# A nanobody interface with a bacterial SCP2 domain-containing protein

The target is an SCP2 domain-containing protein from bacteria.

Target sequence: MTTKEIFNEMQKRMDGNPAKLAGIKAVYQFDISGADPGIYSVAIADGKGVVSEGTSASADITIAMASNDFADMVEGSLDSITAFMGGKLKVKGDMMLAMQLQSLIK

Starting nanobody (VHH), numbered sequentially along the chain: EVKLVESGGGLVQPGGSLRLSCAASGRITSSIILGWYRQTPGKQRDLVAGIPYDGRTIYGDSVKGRFTISRDNTKNTVYLQMNSLKPEDTAVYYCAAWDLNEETGTVTVYWGQGTQVTVSS

This is the structural model for those sequences.
């Protein structure tokens, strides 16, 4: 899947499970590098998540990953904690939101 | 550089309560987030709760409303109060410390040895 297709899938998952987003108010920015690069933002509030292409000035956290690793993580073949410890996932901003990422992408 | 020692695990009946403690020592800075993860055999470790130095809290979906994380900064100790326990809560519970290197953006996670919690009749 391309990076854009993965974010479309994330949008579908959020639309299909708003209960998982309850109590979350955050803006994630994803800086995807490698073979299929792109920048995407995910804004979550009031039980709703919205994926947008591009940077966000209001991002609370920026996550940087290579496209292949990102695809593996969303698919579930790469554990998010392993990605953090192995340096495949880099964090800038509010690290508490990085801890919450595991729950968000399941 | 950070050492974590869990205690308080054990056997409890459904509906019961347990309190886990984690004593943290070593280089504990205000940038470190303390928390709890749990793991059942054959599965990845799941977030249970996290608490940064400023006292904000996050919880995993399956424990929200039943578990409470708290922190005593004078003792460098984090606690997990577990109420209304269910058989699904059976797992090894690990204390964790998340340390962000702001220059590189990498995260180091320090783990305790784990403490077994078993919920069964």
């Amino acid at each position: 899947m391309t990076t854009k297709e993965i974010f479309n899938e994330m949008q579908k998952r959020m639309d299909g499970n708003p209960a998982k987003l309850a109590g979350i108010k955050a803006v994630y920015q994803f800086d995807i590098s490698g073979a299929d690069p792109g920048i995407y933002s995910v804004a979550i509030a009031d039980g709703k998540g919205v994926v947008s292409e591009g940077t966000s000035a209001s991002a609370d956290i920026t996550i940087a990953m290579a496209s292949n690793d990102f695809a593996d993580m969303v698919e579930g073949s790469l554990d998010s904690i392993t990605a953090f410890m192995g340096g495949k996932l880099k964090v800038k901003g509010d690290m508490m939101l990085a801890m919450q990422l595991q729950s968000l992408i399941k | 550089e950070v050492k974590l020692v869990e205690s308080g695990g054990g056997l409890v009946q459904p509906g019961g309560s347990l309190r886990l403690s984690c004593a943290a020592s070593g280089r504990i800075t205000s940038s470190i987030i303390l928390g709890w993860y749990r793991q059942t055999p054959g599965k990845q470790r799941d977030l249970v709760a996290g608490i940064p130095y400023d006292g904000r809290t996050i919880y995993g979906d399956s424990v929200k409303g039943r578990f409470t994380i708290s922190r005593d900064n004078t003792k460098n100790t984090v606690y997990l109060q577990m109420n209304s326990l269910k058989p699904e809560d059976t797992a090894v519970y690990y204390c964790a410390a998340w340390d962000l290197n702001e220059e590189t953006g990498t995260v180091t996670v320090y783990w305790g040895q784990g403490t077994q919690v078993t919920v069964s009749s």

All structures and effects on binding are computed rather than measured, with designs compared by a model's score for the interface.

## CDR2 and the CDR3 loop

Mutating G to R at binder position 50, in CDR2, is expected to hurt greatly. G50 only grazes target M99, and with arginine the model cannot place the nanobody reliably. There may be no room for a long, charged side chain beside this methionine. The starting design remains the reference, the best design so far.

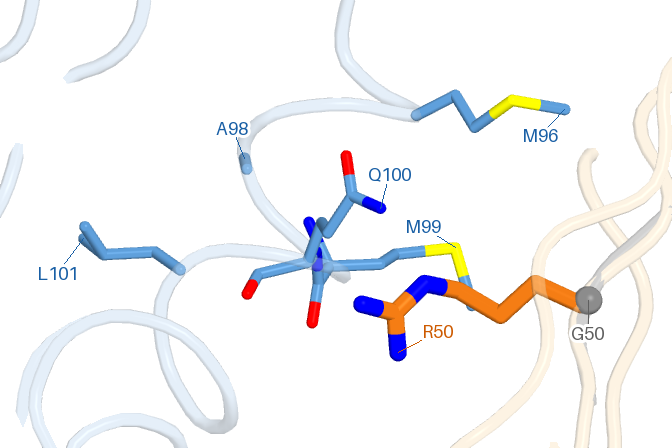
G to R at position 50, overlaid on the reference pose, with the old side chain gray, the new one orange and target residues, including M96, M99 and Q100, blue. These views use one predicted model apiece and draw its polar contacts as dashes; the description keeps to bonds found in a majority of the models.

For T to P at position 106, in CDR3, the predicted effect is strongly negative. T106 rests against target K90, whereas the proline design has no dependable binding mode. Proline restricts the backbone and may disturb the neighboring main-chain hydrogen bond between binder G105 and target V91.

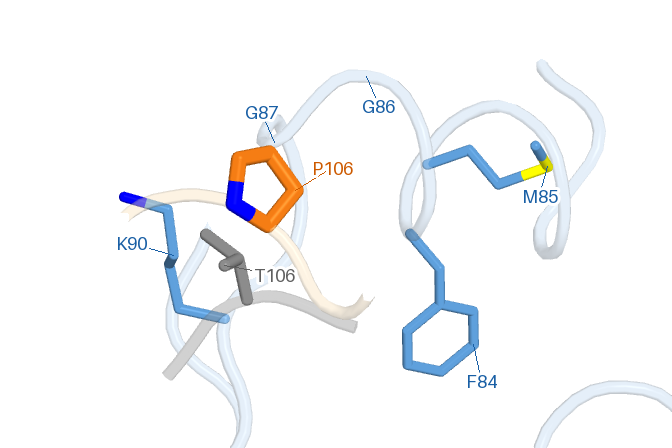
T to P at position 106, overlaid on the reference pose near target F84, M85 and K90.

The design with I to L at position 58, in CDR2, is superior by the score and becomes the reference. Both residues lie against target M96, M99 and Q100, so the contacts alone do not explain the gain. Leucine branches farther from the backbone and may fit this methionine-rich helix more comfortably.

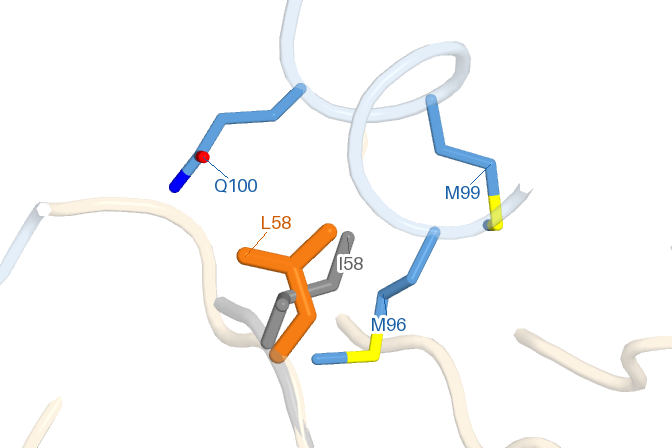
I to L at position 58, with target M96, M99 and Q100.

## Side chains along CDR3

Changing V to S at position 109 is expected to hurt. Valine packs against target M85, while serine only brushes F84 and M85. Binder W111 picks up target M85, but binder L100 and T106 lose their packing on target M95 and K90, respectively. A small polar residue probably covers this nonpolar patch poorly.

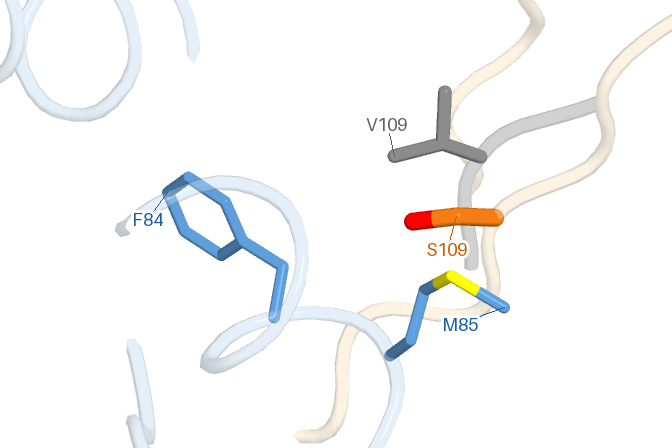
V to S at position 109, with target F84 and M85.

W to F at position 98 has a neutral predicted effect and is not kept. The smaller ring retains target F84, M95 and M99 but gives up A98, and binder L100 loses target M95. New contacts may compensate: binder Y37 meets target M99, and binder Q44 hydrogen-bonds to the backbone of target G76.

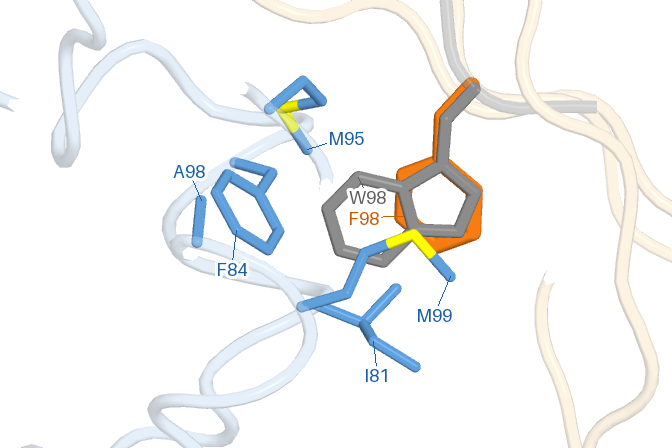
W to F at position 98, with target I81, F84, M95, A98 and M99.

With T to E at position 104, the design is level with the reference, which stays. Either residue makes only glancing contact with target K90, and the added negative charge forms no salt bridge. Binder L100 loses its contact with target V91 at no evident cost.

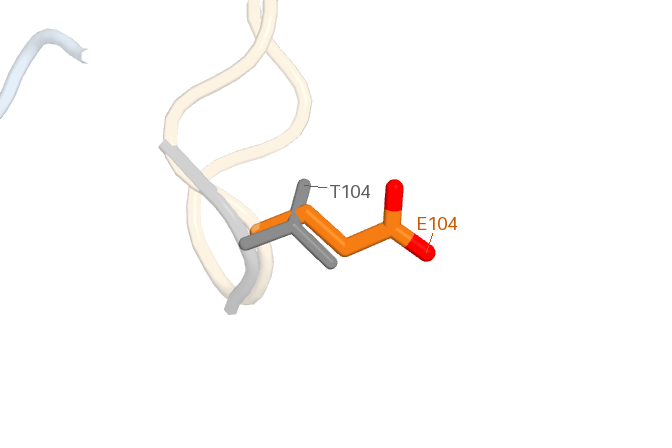
T to E at position 104, with no target residue close enough to be drawn.

V to F at position 109 gives a design that is inferior by the score. The ring reaches target I81 and F84 as well as M85, valine's partner. The wider contact does not account for the decline; one possibility is that a bulky, rigid ring fits awkwardly here.

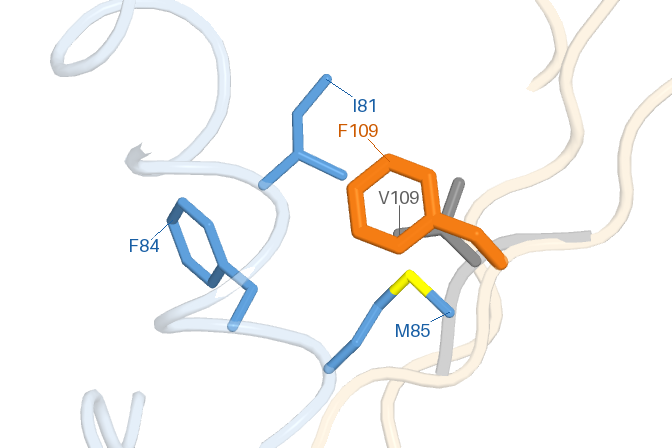
V to F at position 109, with target I81, F84 and M85.

G to D at position 105 is expected to make little difference. Aspartate keeps the main-chain hydrogen bond to target V91, adds packing against target V91 and K92, and forms a salt bridge with K92. The cost of desolvating the charges, or the loss of binder L100's contact with V91, may offset these gains. Glycine is retained.

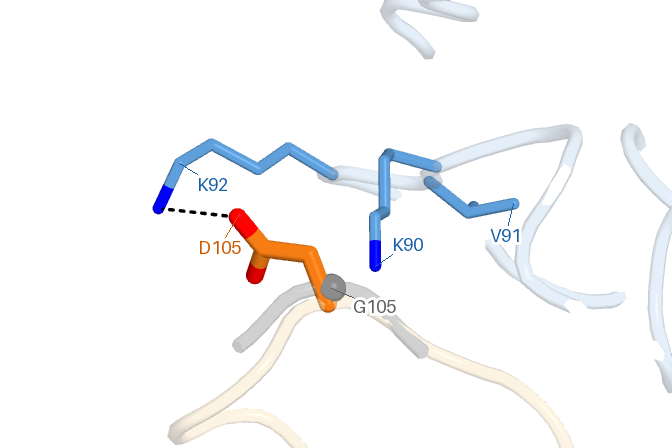
G to D at position 105, with target K90, V91 and K92.

The predicted effect of V to M at position 107 is strongly negative. Valine sits against target F84 and M95, but the methionine design yields no trustworthy complex. Hydrophobicity alone appears insufficient, perhaps because a long, flexible chain cannot reproduce the shape of a compact, branched one.

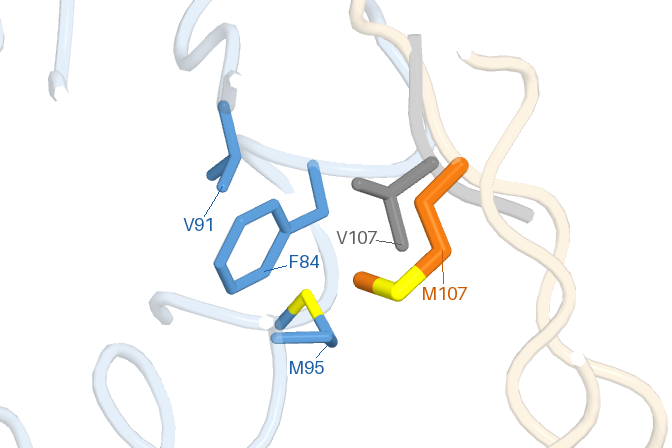
V to M at position 107, with target F84, V91 and M95.

V to D at position 107 is far inferior by the score. The nanobody's placement becomes uncertain, so its new contacts cannot be interpreted. A carboxylate would probably shed water without finding a polar partner in the side chains of target F84 and M95.

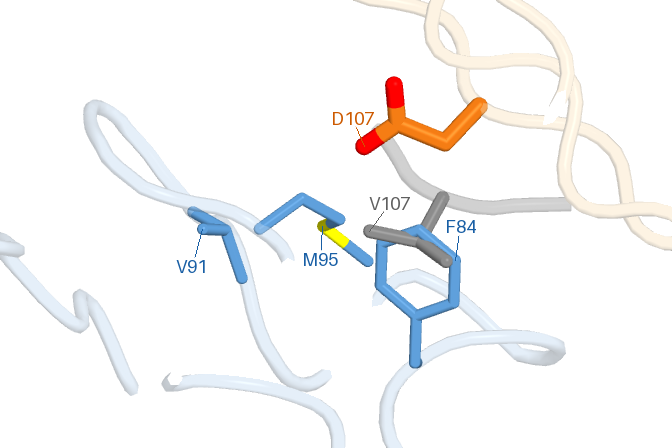
V to D at position 107, with target F84, V91 and M95.

Mutating W to Y at position 98 is expected to hurt severely. Tryptophan lies among target F84, M95, A98 and M99, and no reliable pose emerges with tyrosine. Since phenylalanine is tolerated in the same reference, the likely cause is the added hydroxyl, which may be pushed into nonpolar surroundings.

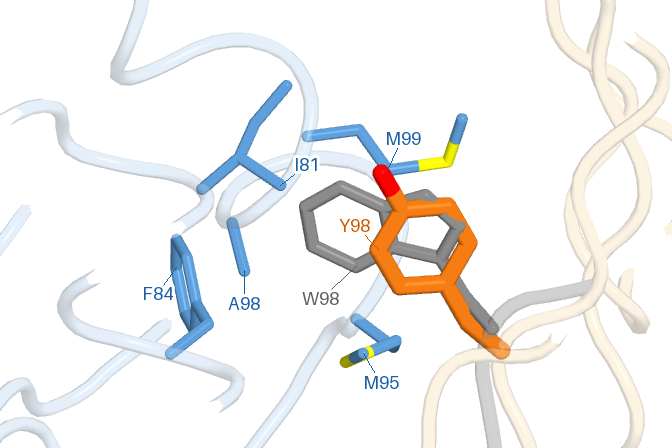
W to Y at position 98, overlaid on the reference pose near target F84, M95, A98 and M99.

The design carrying V to A at position 107 is far inferior by the score. The model no longer settles on a binding mode. Alanine is nonpolar but lacks valine's branches, and probably leaves a gap against target F84 and M95. The reference still carries only the mutation at position 58.

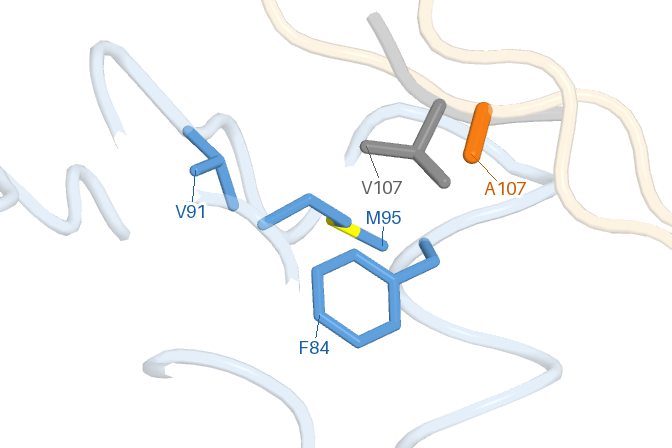
V to A at position 107, with target F84, V91 and M95.

## CDR1 and CDR2 around target M96

I to M at position 33, in CDR1, leaves the score essentially unchanged and is not adopted. Both side chains contact target M95, M96 and M99, and binder Y37 gains a contact with M99. This cluster of flexible methionines seems able to accommodate either hydrophobic shape.

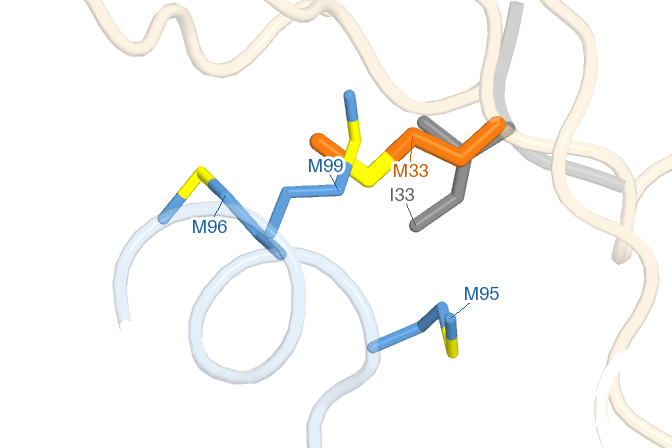
I to M at position 33, with target M95, M96 and M99.

For R to H at position 56, in CDR2, the predicted effect is neutral. Arginine forms a salt bridge with target D94 and leans on target M96, while histidine merely skims M96. The ion pair apparently contributes little net benefit, as is common near solvent. Arginine stays in the reference.

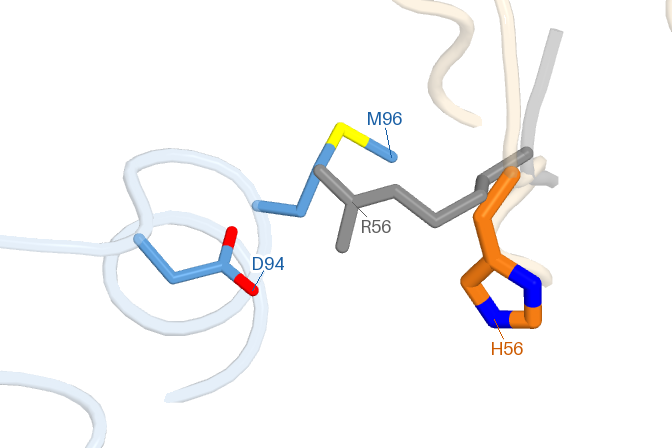
R to H at position 56, with target D94 and M96.

## CDR3 against target F84, M85 and M95

V to I at position 109 is expected to help, and the mutation is carried forward. Isoleucine contacts target M85, just as valine does. Its extra carbon may fill the space more closely while preserving the branched shape. Together with the serine and phenylalanine designs, this suggests a preference for a medium-sized aliphatic residue.

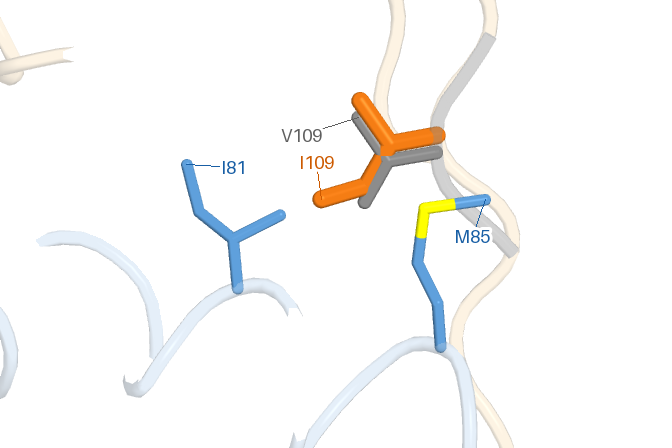
V to I at position 109, with target I81 and M85.

The design with W to T at position 98 scores about the same as the new reference and is not kept. Here tryptophan touches target F84, M95, A98, M99 and Q102, whereas threonine keeps only M95. The contacts do not explain why so much packing is dispensable, but the prediction evidently does not require an aromatic ring.

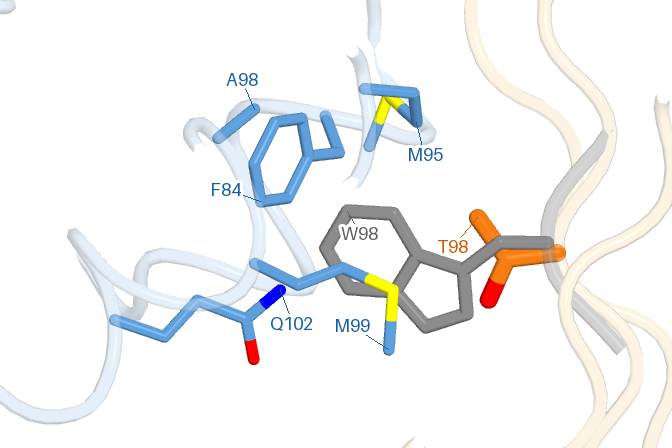
W to T at position 98, with target F84, M95, A98, M99 and Q102.

W to K at position 98 has a strongly negative predicted effect. Tryptophan's packing around target F84, M95 and M99 gives way to an uncertain complex. Lysine and tyrosine both end in a polar group far from the backbone, which may reach into this hydrophobic site. Phenylalanine has no such group, and threonine's hydroxyl may stop short.

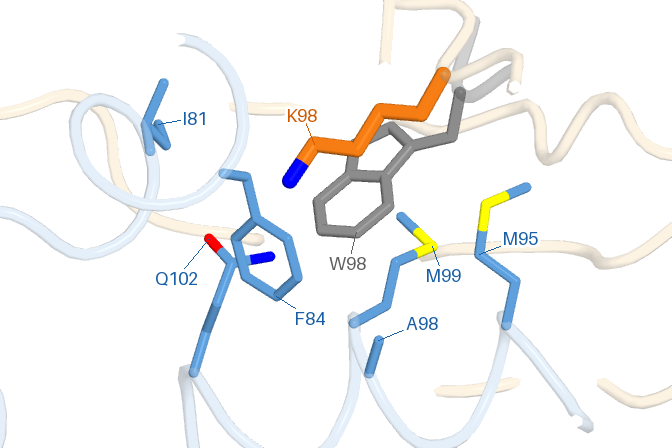
W to K at position 98, overlaid on the reference pose near target F84, M95, M99 and Q102.

With V to I at position 107, the design is superior by the score and replaces the reference. Isoleucine keeps target F84 and M95 and also reaches V91, while binder Y37 gains packing against target Q102. The mutation probably adds useful volume while retaining the nonpolar, beta-branched shape that methionine, aspartate and alanine lack.

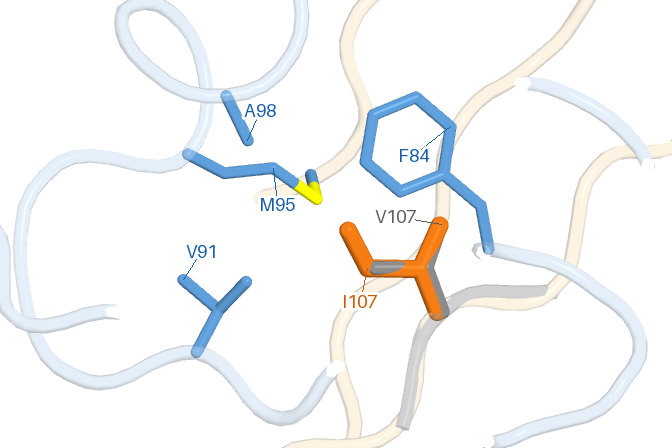
V to I at position 107, with target F84, V91, M95 and A98.

## The interface as a whole

The best design combines I to L at position 58, V to I at position 107 and V to I at position 109. It is far superior to the starting nanobody by the score, and its interface is predicted with confidence.

Final sequence: EVKLVESGGGLVQPGGSLRLSCAASGRITSSIILGWYRQTPGKQRDLVAGIPYDGRTLYGDSVKGRFTISRDNTKNTVYLQMNSLKPEDTAVYYCAAWDLNEETGTITIYWGQGTQVTVSS

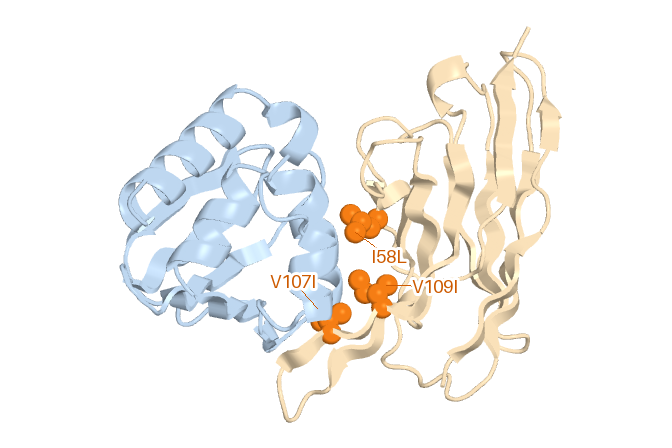
The final complex, with the target pale blue, the binder pale orange and the side chains mutated at positions 58, 107 and 109 as orange spheres.

The predictions favor closely fitted aliphatic side chains on the target's methionine-rich surface. Isoleucine is preferred at binder position 107, against target F84, V91 and M95, and at position 109, against target M85. Leucine is preferred at position 58, beside target M99 and Q100. Position 33 accepts isoleucine or methionine, and position 98 accepts tryptophan, phenylalanine or threonine.

Around this core, the modelled interface includes the main-chain hydrogen bond from binder G105 to target V91 and framework packing from binder Y37, L47 and W111. Binder D46, R56 and D61 pair with target K106, D94 and K20, respectively, although neither removing the salt bridge at position 56 nor adding one at 105 shifts the score appreciably.

The predictions disfavor arginine at binder position 50, proline at 106, and tyrosine or lysine at 98. They also argue against a smaller, unbranched or charged residue at 107, and a small polar or bulky aromatic one at 109.